# Editing a nanobody against a putative HicB family nuclease

The target was a putative RNase H-like HicB family nuclease from Acidovorax temperans, possibly a single domain of it: MHTSTHGVTGSLLVSILPSMNFNAVIERDLETGLLVGRVPGIPGAHTQGETIEEVRANLAEVIELLQSQGALEPESEFIATTSLMVA

The starting binder was a nanobody of 115 residues: QVQLVESGGALVQPGGSLRLSCAASGFIVRFLAMRWYRQAPGKEREWVAGMSAVSGSTSYEDSVKGRFTISRDDARNTVYLQMNSLKPEDTAVYYCNVLVDGDYWGQGTQVTVSS

Residues are numbered sequentially along each chain, without an antibody numbering scheme. All structures and effects on binding described here were computed, and none was measured.

## The site

The site centred on a target strand running from His46 through Thr47 and Gln48 to Gly49. On one side lay a helix bearing Glu54, Asn58, Glu61, Val62, Leu65 and Leu66. Strand residues Asp29, Leu34, Val36 and Arg38, and loop residues including Glu31, Pro43, Gly44 and Glu50, extended the surface.

In the starting nanobody, Phe31 of CDR1 formed backbone hydrogen bonds with the target's Thr47 and Gln48, and lay against Thr47, Asn58, Glu61 and Val62. The binder's Leu32 rested along the strand, Ile28 met the helix leucines, and Arg30 formed a salt bridge with target Glu61. Ala33 and, in CDR3, Leu99 hydrogen-bonded through their backbones to target Gln48. This nanobody served as the first lead, and every edit below refers to the binder.

## Design 1: Phe31Pro, Ala53Arg and Leu99Arg

With Phe31Pro, Ala53Arg and Leu99Arg, predicted binding was much weaker than for the current lead. No reliable complex emerged, so the explanation rests on the old contacts. Proline lacks both an aromatic ring and a backbone NH, and probably suited neither the packing nor the strand pairing of Phe31. The arginines added bulk and charge where Ala53 of CDR2 had grazed target Gln48 and Leu99 had met target Asp29 and Val36.

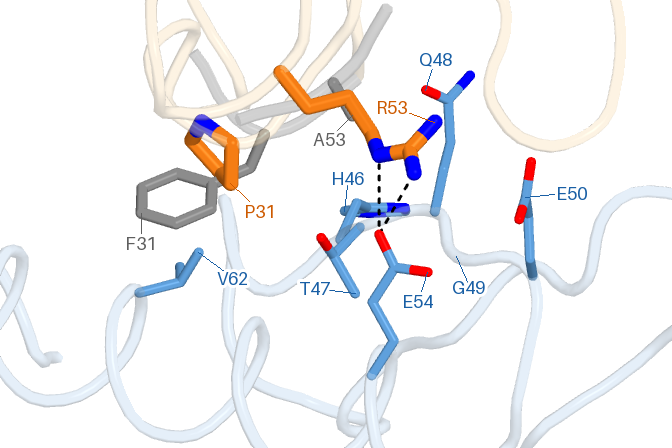
Phe31Pro and Ala53Arg near target Thr47, Gln48, Glu54 and Val62, with old side chains gray, new ones orange and target residues blue. Here and below, any dashes link polar atoms that lie close in one sampled model; the text follows the consensus of the predictions, so the two can differ.

## Design 2: Gly26Leu, Phe31Gln and Ala53Ser

Gly26Leu, Phe31Gln and Ala53Ser together were expected to reduce affinity sharply. The binder could not be placed with confidence. Gly26 and Ala53 had made only glancing contacts, which left Phe31Gln as the likeliest cause: a flexible polar amide is a poor substitute for a flat ring against target Val62.

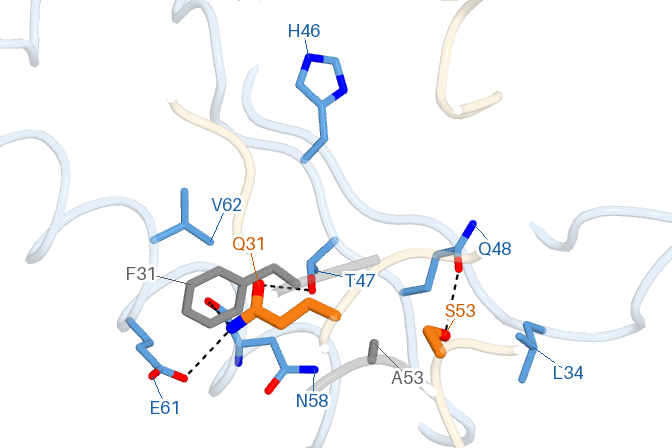
Phe31Gln and Ala53Ser beside target Thr47, Gln48, Glu61 and Val62.

## Design 3: Phe31Val and Ala53His

The modelled interface deteriorated greatly under Phe31Val and Ala53His, and the binding position became uncertain. Valine is hydrophobic but short, and may have been unable to span the gap between the target's strand and helix. Any separate effect of His53 was hidden.

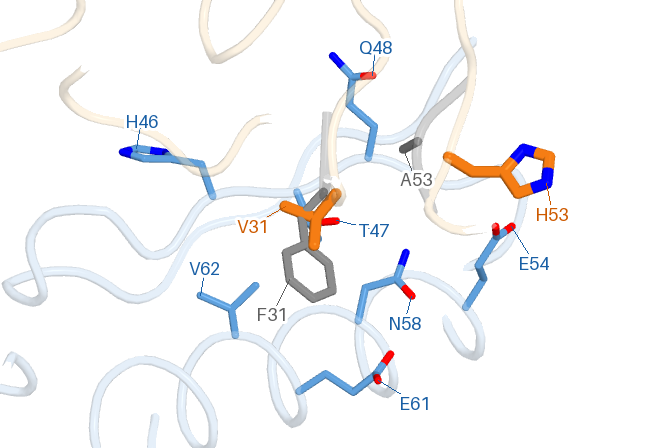
Phe31Val and Ala53His laid onto the lead's pose, near target Thr47, Gln48, Glu54 and Val62.

## Design 4: Phe31Val, Leu32Gly and Asp103Glu

Combining Phe31Val, Leu32Gly and Asp103Glu made predicted binding far weaker. The model gave no dependable arrangement. Besides losing the ring, the binder lost the leucine that had covered target His46, Thr47 and Gln48. Asp103 of CDR3 had sat near the target's Glu31, and glutamate retained that potentially repulsive negative charge.

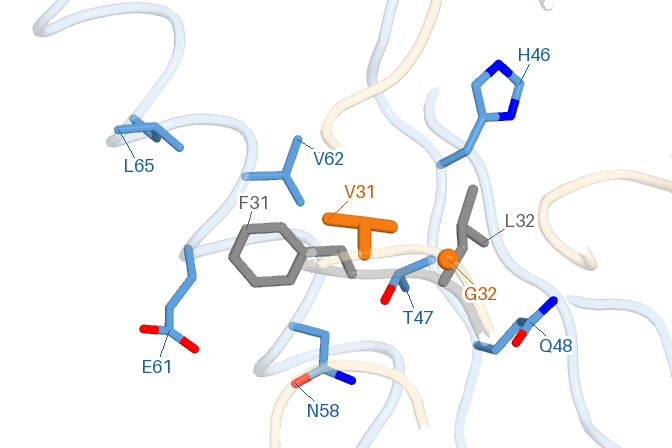
Phe31Val and Leu32Gly superposed on the lead's pose, with target His46, Thr47, Gln48 and Val62.

## Design 5: Gly26Asp, Ala33Gly and Val100Pro

For Gly26Asp, Ala33Gly and Val100Pro, a large loss of affinity was predicted. No convincing complex formed, even with Phe31 intact. Proline may have distorted CDR3 where Val100 had leaned on target His46, and Asp26 brought more negative charge toward an acidic target. Glycine could in principle keep the backbone bond of Ala33, but the effects could not be separated.

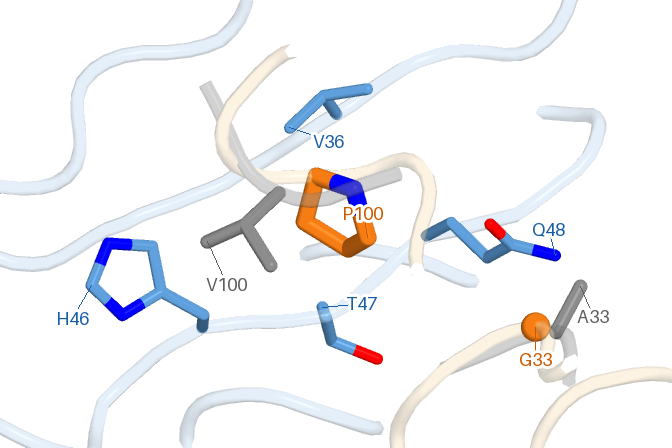
Val100Pro and Ala33Gly near target Val36, His46, Thr47 and Gln48.

## Design 6: Phe31Val and Leu99Thr

Phe31Val with Leu99Thr was also expected to reduce affinity greatly. The binder's placement was unresolved. Both edits shortened a contacting side chain, and threonine offered less nonpolar surface than leucine to target Val36.

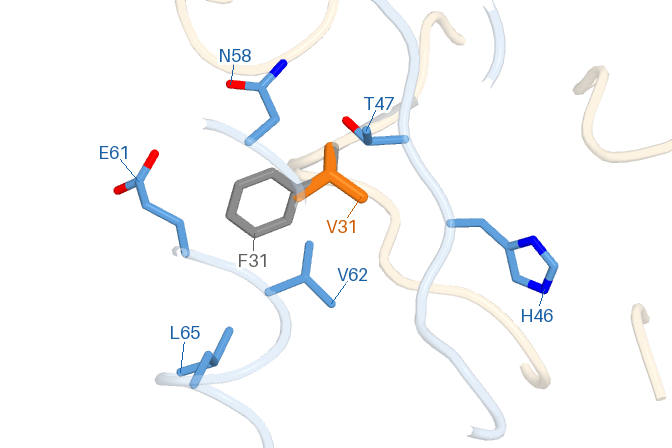
Phe31Val overlaid on the lead's pose, among target Thr47, Asn58, Glu61 and Val62.

## Design 7: Arg30Ala and Leu99Pro

Predicted binding was weaker with Arg30Ala and Leu99Pro, though the loss was less severe and a complex was still modelled. Alanine gave up the salt bridge to target Glu61. Pro99 only brushed target Gln48, without leucine's backbone bond or its contacts with Asp29 and Val36.

The binder's Phe31 and Leu32 also lost some packing along the strand. Its Val2, Phe27 and Ile28 gained contacts with target Pro43, Gly44 and Val62, respectively, but these apparently did not compensate.

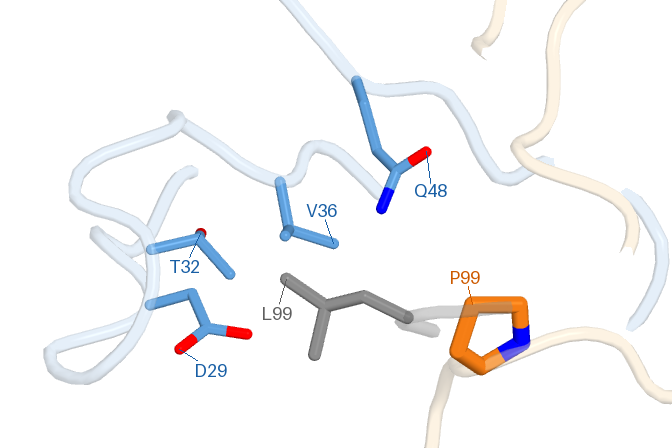
Leu99Pro with target Asp29, Thr32, Val36 and Gln48.

## Design 8: Phe31Val and Leu99Gln

Under Phe31Val and Leu99Gln, the modelled interface deteriorated severely. No trustworthy complex was obtained. Glutamine placed a polar group where leucine had met target Val36. Phe31Val had now accompanied the same result with several different partners, which pointed to the missing ring without isolating it.

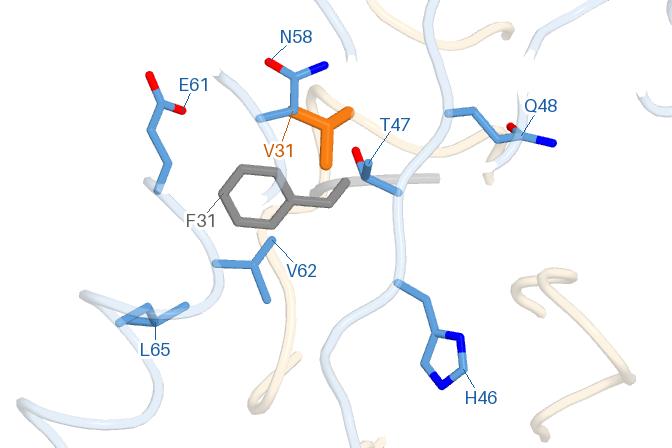
Phe31Val near target Thr47, Gln48, Glu61 and Val62.

## Design 9: Phe31Met and Ala33Pro

Phe31Met and Ala33Pro gave much weaker predicted binding. The binder again found no well-defined position. Methionine has length and hydrophobicity but lacks a ring's rigid face. Proline could also have disturbed the backbone at position 33, which had hydrogen-bonded to target Gln48.

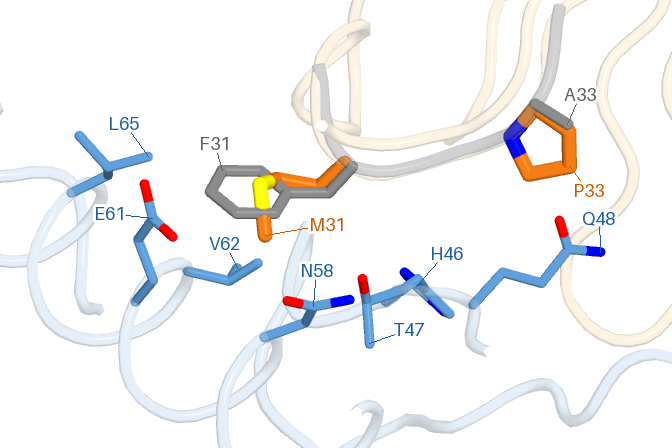
Phe31Met and Ala33Pro beside target Thr47, Gln48, Glu61 and Val62.

## Design 10: Phe31Tyr, Ala53Tyr and Asp103His

Phe31Tyr, Ala53Tyr and Asp103His were expected to enhance affinity, and this design became the current lead. Tyr31 preserved the packing and backbone bonds of phenylalanine and added a hydrogen bond to target Glu61, although the binder's Arg30 lost its salt bridge to that residue.

Tyr53 reached a surface that alanine had left almost untouched. It lay against target Leu34, Gln48, Gly49 and Glu54, and hydrogen-bonded to Glu54 and the backbone of Glu50. Tyrosine plausibly suited this patch because its ring covers surface while its hydroxyl engages polar groups. His103 replaced a like-charge pairing with a hydrogen bond to target Glu31. Each edit thus brought a bond to a glutamate, and none could be credited alone.

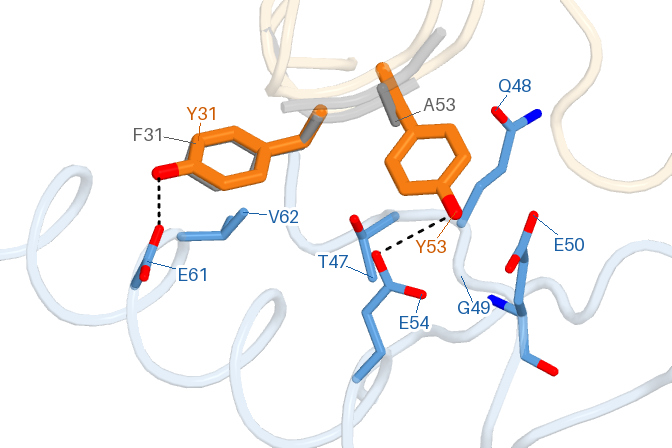
Phe31Tyr and Ala53Tyr with target Gln48, Glu50, Glu54 and Glu61.

## Design 11: Tyr53Ser and His103Thr

Relative to the new lead, Tyr53Ser and His103Thr made predicted binding much weaker. Ser53 merely grazed target Gln48, and Thr103 made only faint contact with target Glu31. Both carry hydroxyls, yet neither kept its predecessor's hydrogen bonding, suggesting that reach mattered as well as polarity.

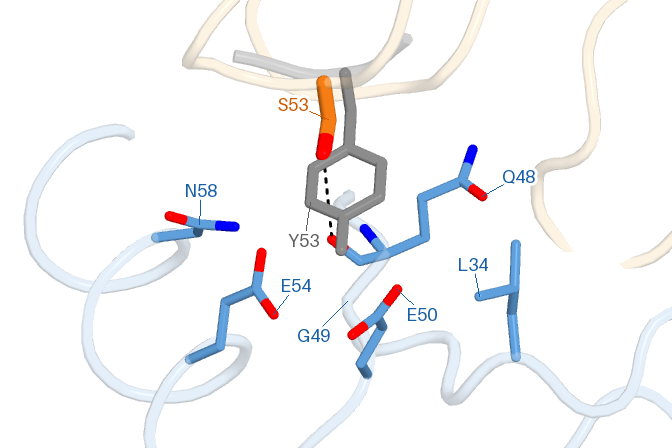
Tyr53Ser near target Leu34, Gln48, Glu50 and Glu54.

## Design 12: Phe27Tyr, Tyr31Lys and Val100Ile

A steep fall in affinity was predicted for Phe27Tyr, Tyr31Lys and Val100Ile. The complex could no longer be modelled reliably. Lysine might seem a good partner for target Glu61, but it probably could not reproduce the ring's packing on Val62. The other edits slightly enlarged residues near target His46 and may have contributed.

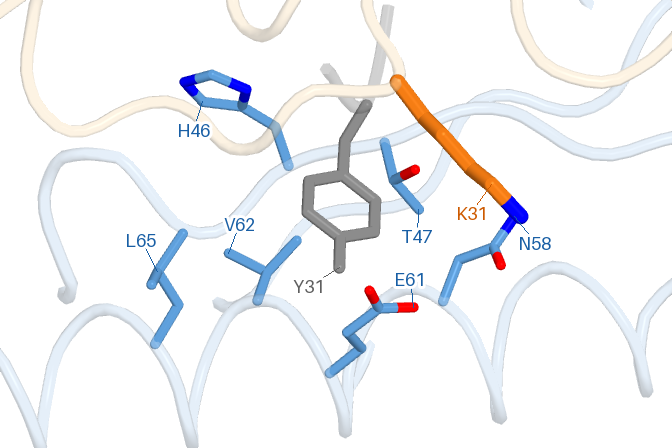
Tyr31Lys among target Thr47, Asn58, Glu61 and Val62.

## Design 13: Tyr31Phe and Leu32Phe

The modelled interface deteriorated markedly with Tyr31Phe and Leu32Phe. Phe32 touched the same strand residues as leucine, but Phe31 lost the hydrogen bond to target Glu61, the packing on Thr47, and the backbone bonds to Thr47 and Gln48. The binder's Tyr53 also left target Leu34, while Arg30 regained its salt bridge.

Phe31 had made those backbone bonds in the starting nanobody, so their loss suggested that the bulkier neighbour at position 32 had displaced the loop.

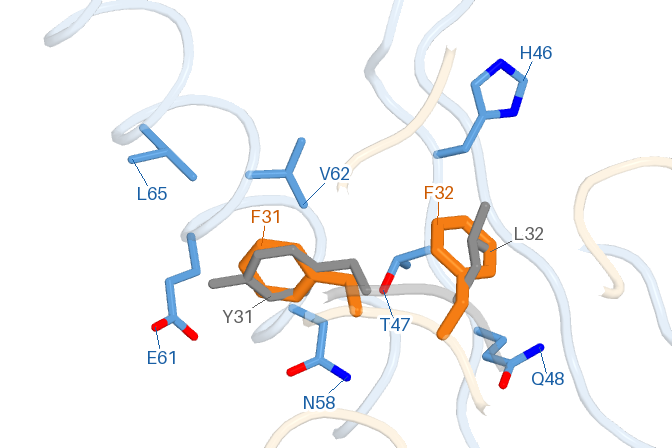
Tyr31Phe and Leu32Phe with target His46, Thr47, Gln48 and Glu61.

## Design 14: Phe27Tyr and His103Leu

Phe27Tyr paired with His103Leu was expected to reduce affinity substantially. No credible binding position remained. Leucine could not supply histidine's hydrogen bond to target Glu31. Phe27 had only skimmed target Gly44 and His46, so its contacts did not explain whether an added hydroxyl mattered.

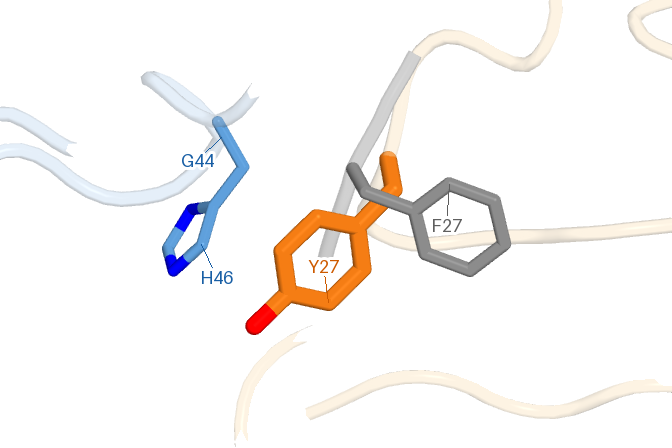
Phe27Tyr beside target Gly44 and His46.

## Design 15: Tyr53Ala and Leu99Pro

With Tyr53Ala and Leu99Pro, predicted binding was weaker. Alanine surrendered the tyrosine's packing and its bonds to target Glu50 and Glu54. Pro99 lost contact with target Asp29, but this time kept the backbone bond to Gln48 and rested against Thr32 and Gln48.

The binder's Gly26 gained a backbone bond with target Gly44, while Phe27 and Val100 settled against target His46 and Val36, respectively. These adjustments may have softened the loss.

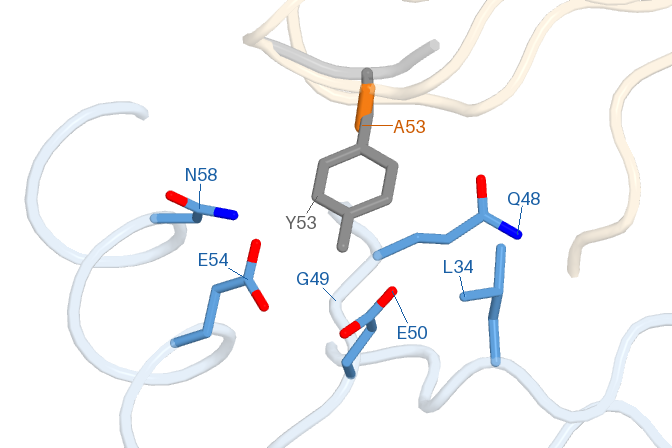
Tyr53Ala near target Leu34, Gln48, Gly49, Glu50 and Glu54.

## Design 16: Gly26Leu and Ala33Gly

The modelled interface improved with Gly26Leu and Ala33Gly, and both edits were carried forward. Leu26 supplied a nonpolar side chain against the ring of target Pro43, while Gly33 kept the backbone bond to target Gln48. The binder's Val2 also met Pro43, Phe27 met target His46, and Leu99 met target Glu31. Tyr31 lost its packing on target Thr47, and Leu32 its packing on Gln48.

The new contacts around Pro43 offered a plausible explanation, although neither edit was tested alone. Both had appeared in designs with much weaker predicted binding, Gly26Leu in design 2 and Ala33Gly in design 5. A poor combination therefore did not rule out each of its members.

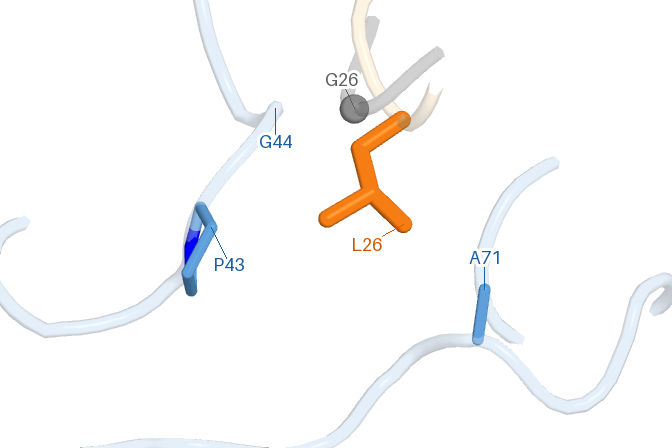
Gly26Leu with target Pro43, Gly44 and Ala71, the old binder laid onto the new pose.

## The final nanobody

Design 16 was the best overall: QVQLVESGGALVQPGGSLRLSCAASLFIVRYLGMRWYRQAPGKEREWVAGMSYVSGSTSYEDSVKGRFTISRDDARNTVYLQMNSLKPEDTAVYYCNVLVDGHYWGQGTQVTVSS

It carried Gly26Leu, Phe31Tyr, Ala33Gly, Ala53Tyr and Asp103His, and its predicted binding was far stronger than that of the starting nanobody. The interface was modelled with confidence and included a salt bridge between the binder's unedited Asp101 and target Arg38.

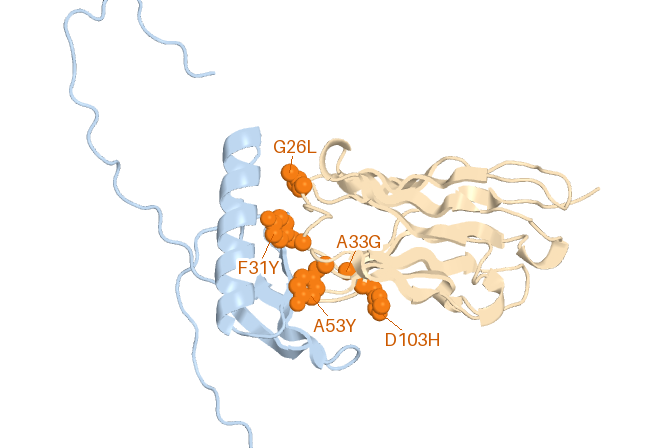
The whole final complex, with the target pale blue, the binder pale orange and side chains that differ from the start as orange spheres.

## What this target wants from a binder

The predictions favored backbone hydrogen bonds from binder positions 31, 33 and 99 to the target's Thr47–Gln48 strand, supported by an aromatic ring at 31. Tyrosine there could both cover target Val62 and bond to Glu61. They also favored a long, hydrogen-bonding aromatic at 53, reaching target Glu50 and Glu54, and histidine at 103 opposite target Glu31. Leucines at 26, 32 and 99, with Phe27 and Val100, supplied the surrounding packing, while Gly33 sufficed for its backbone role and Asp101 complemented target Arg38.

The predictions disfavored designs with a non-aromatic residue at 31, a small one at 53, glycine or phenylalanine at 32, tyrosine at 27, or proline at 31, 33, 99 or 100. Polar replacements at 99 and threonine or leucine at 103 also fared poorly. Because every design combined edits, these preferences remain inferences, best supported where the same pattern recurred with different partners.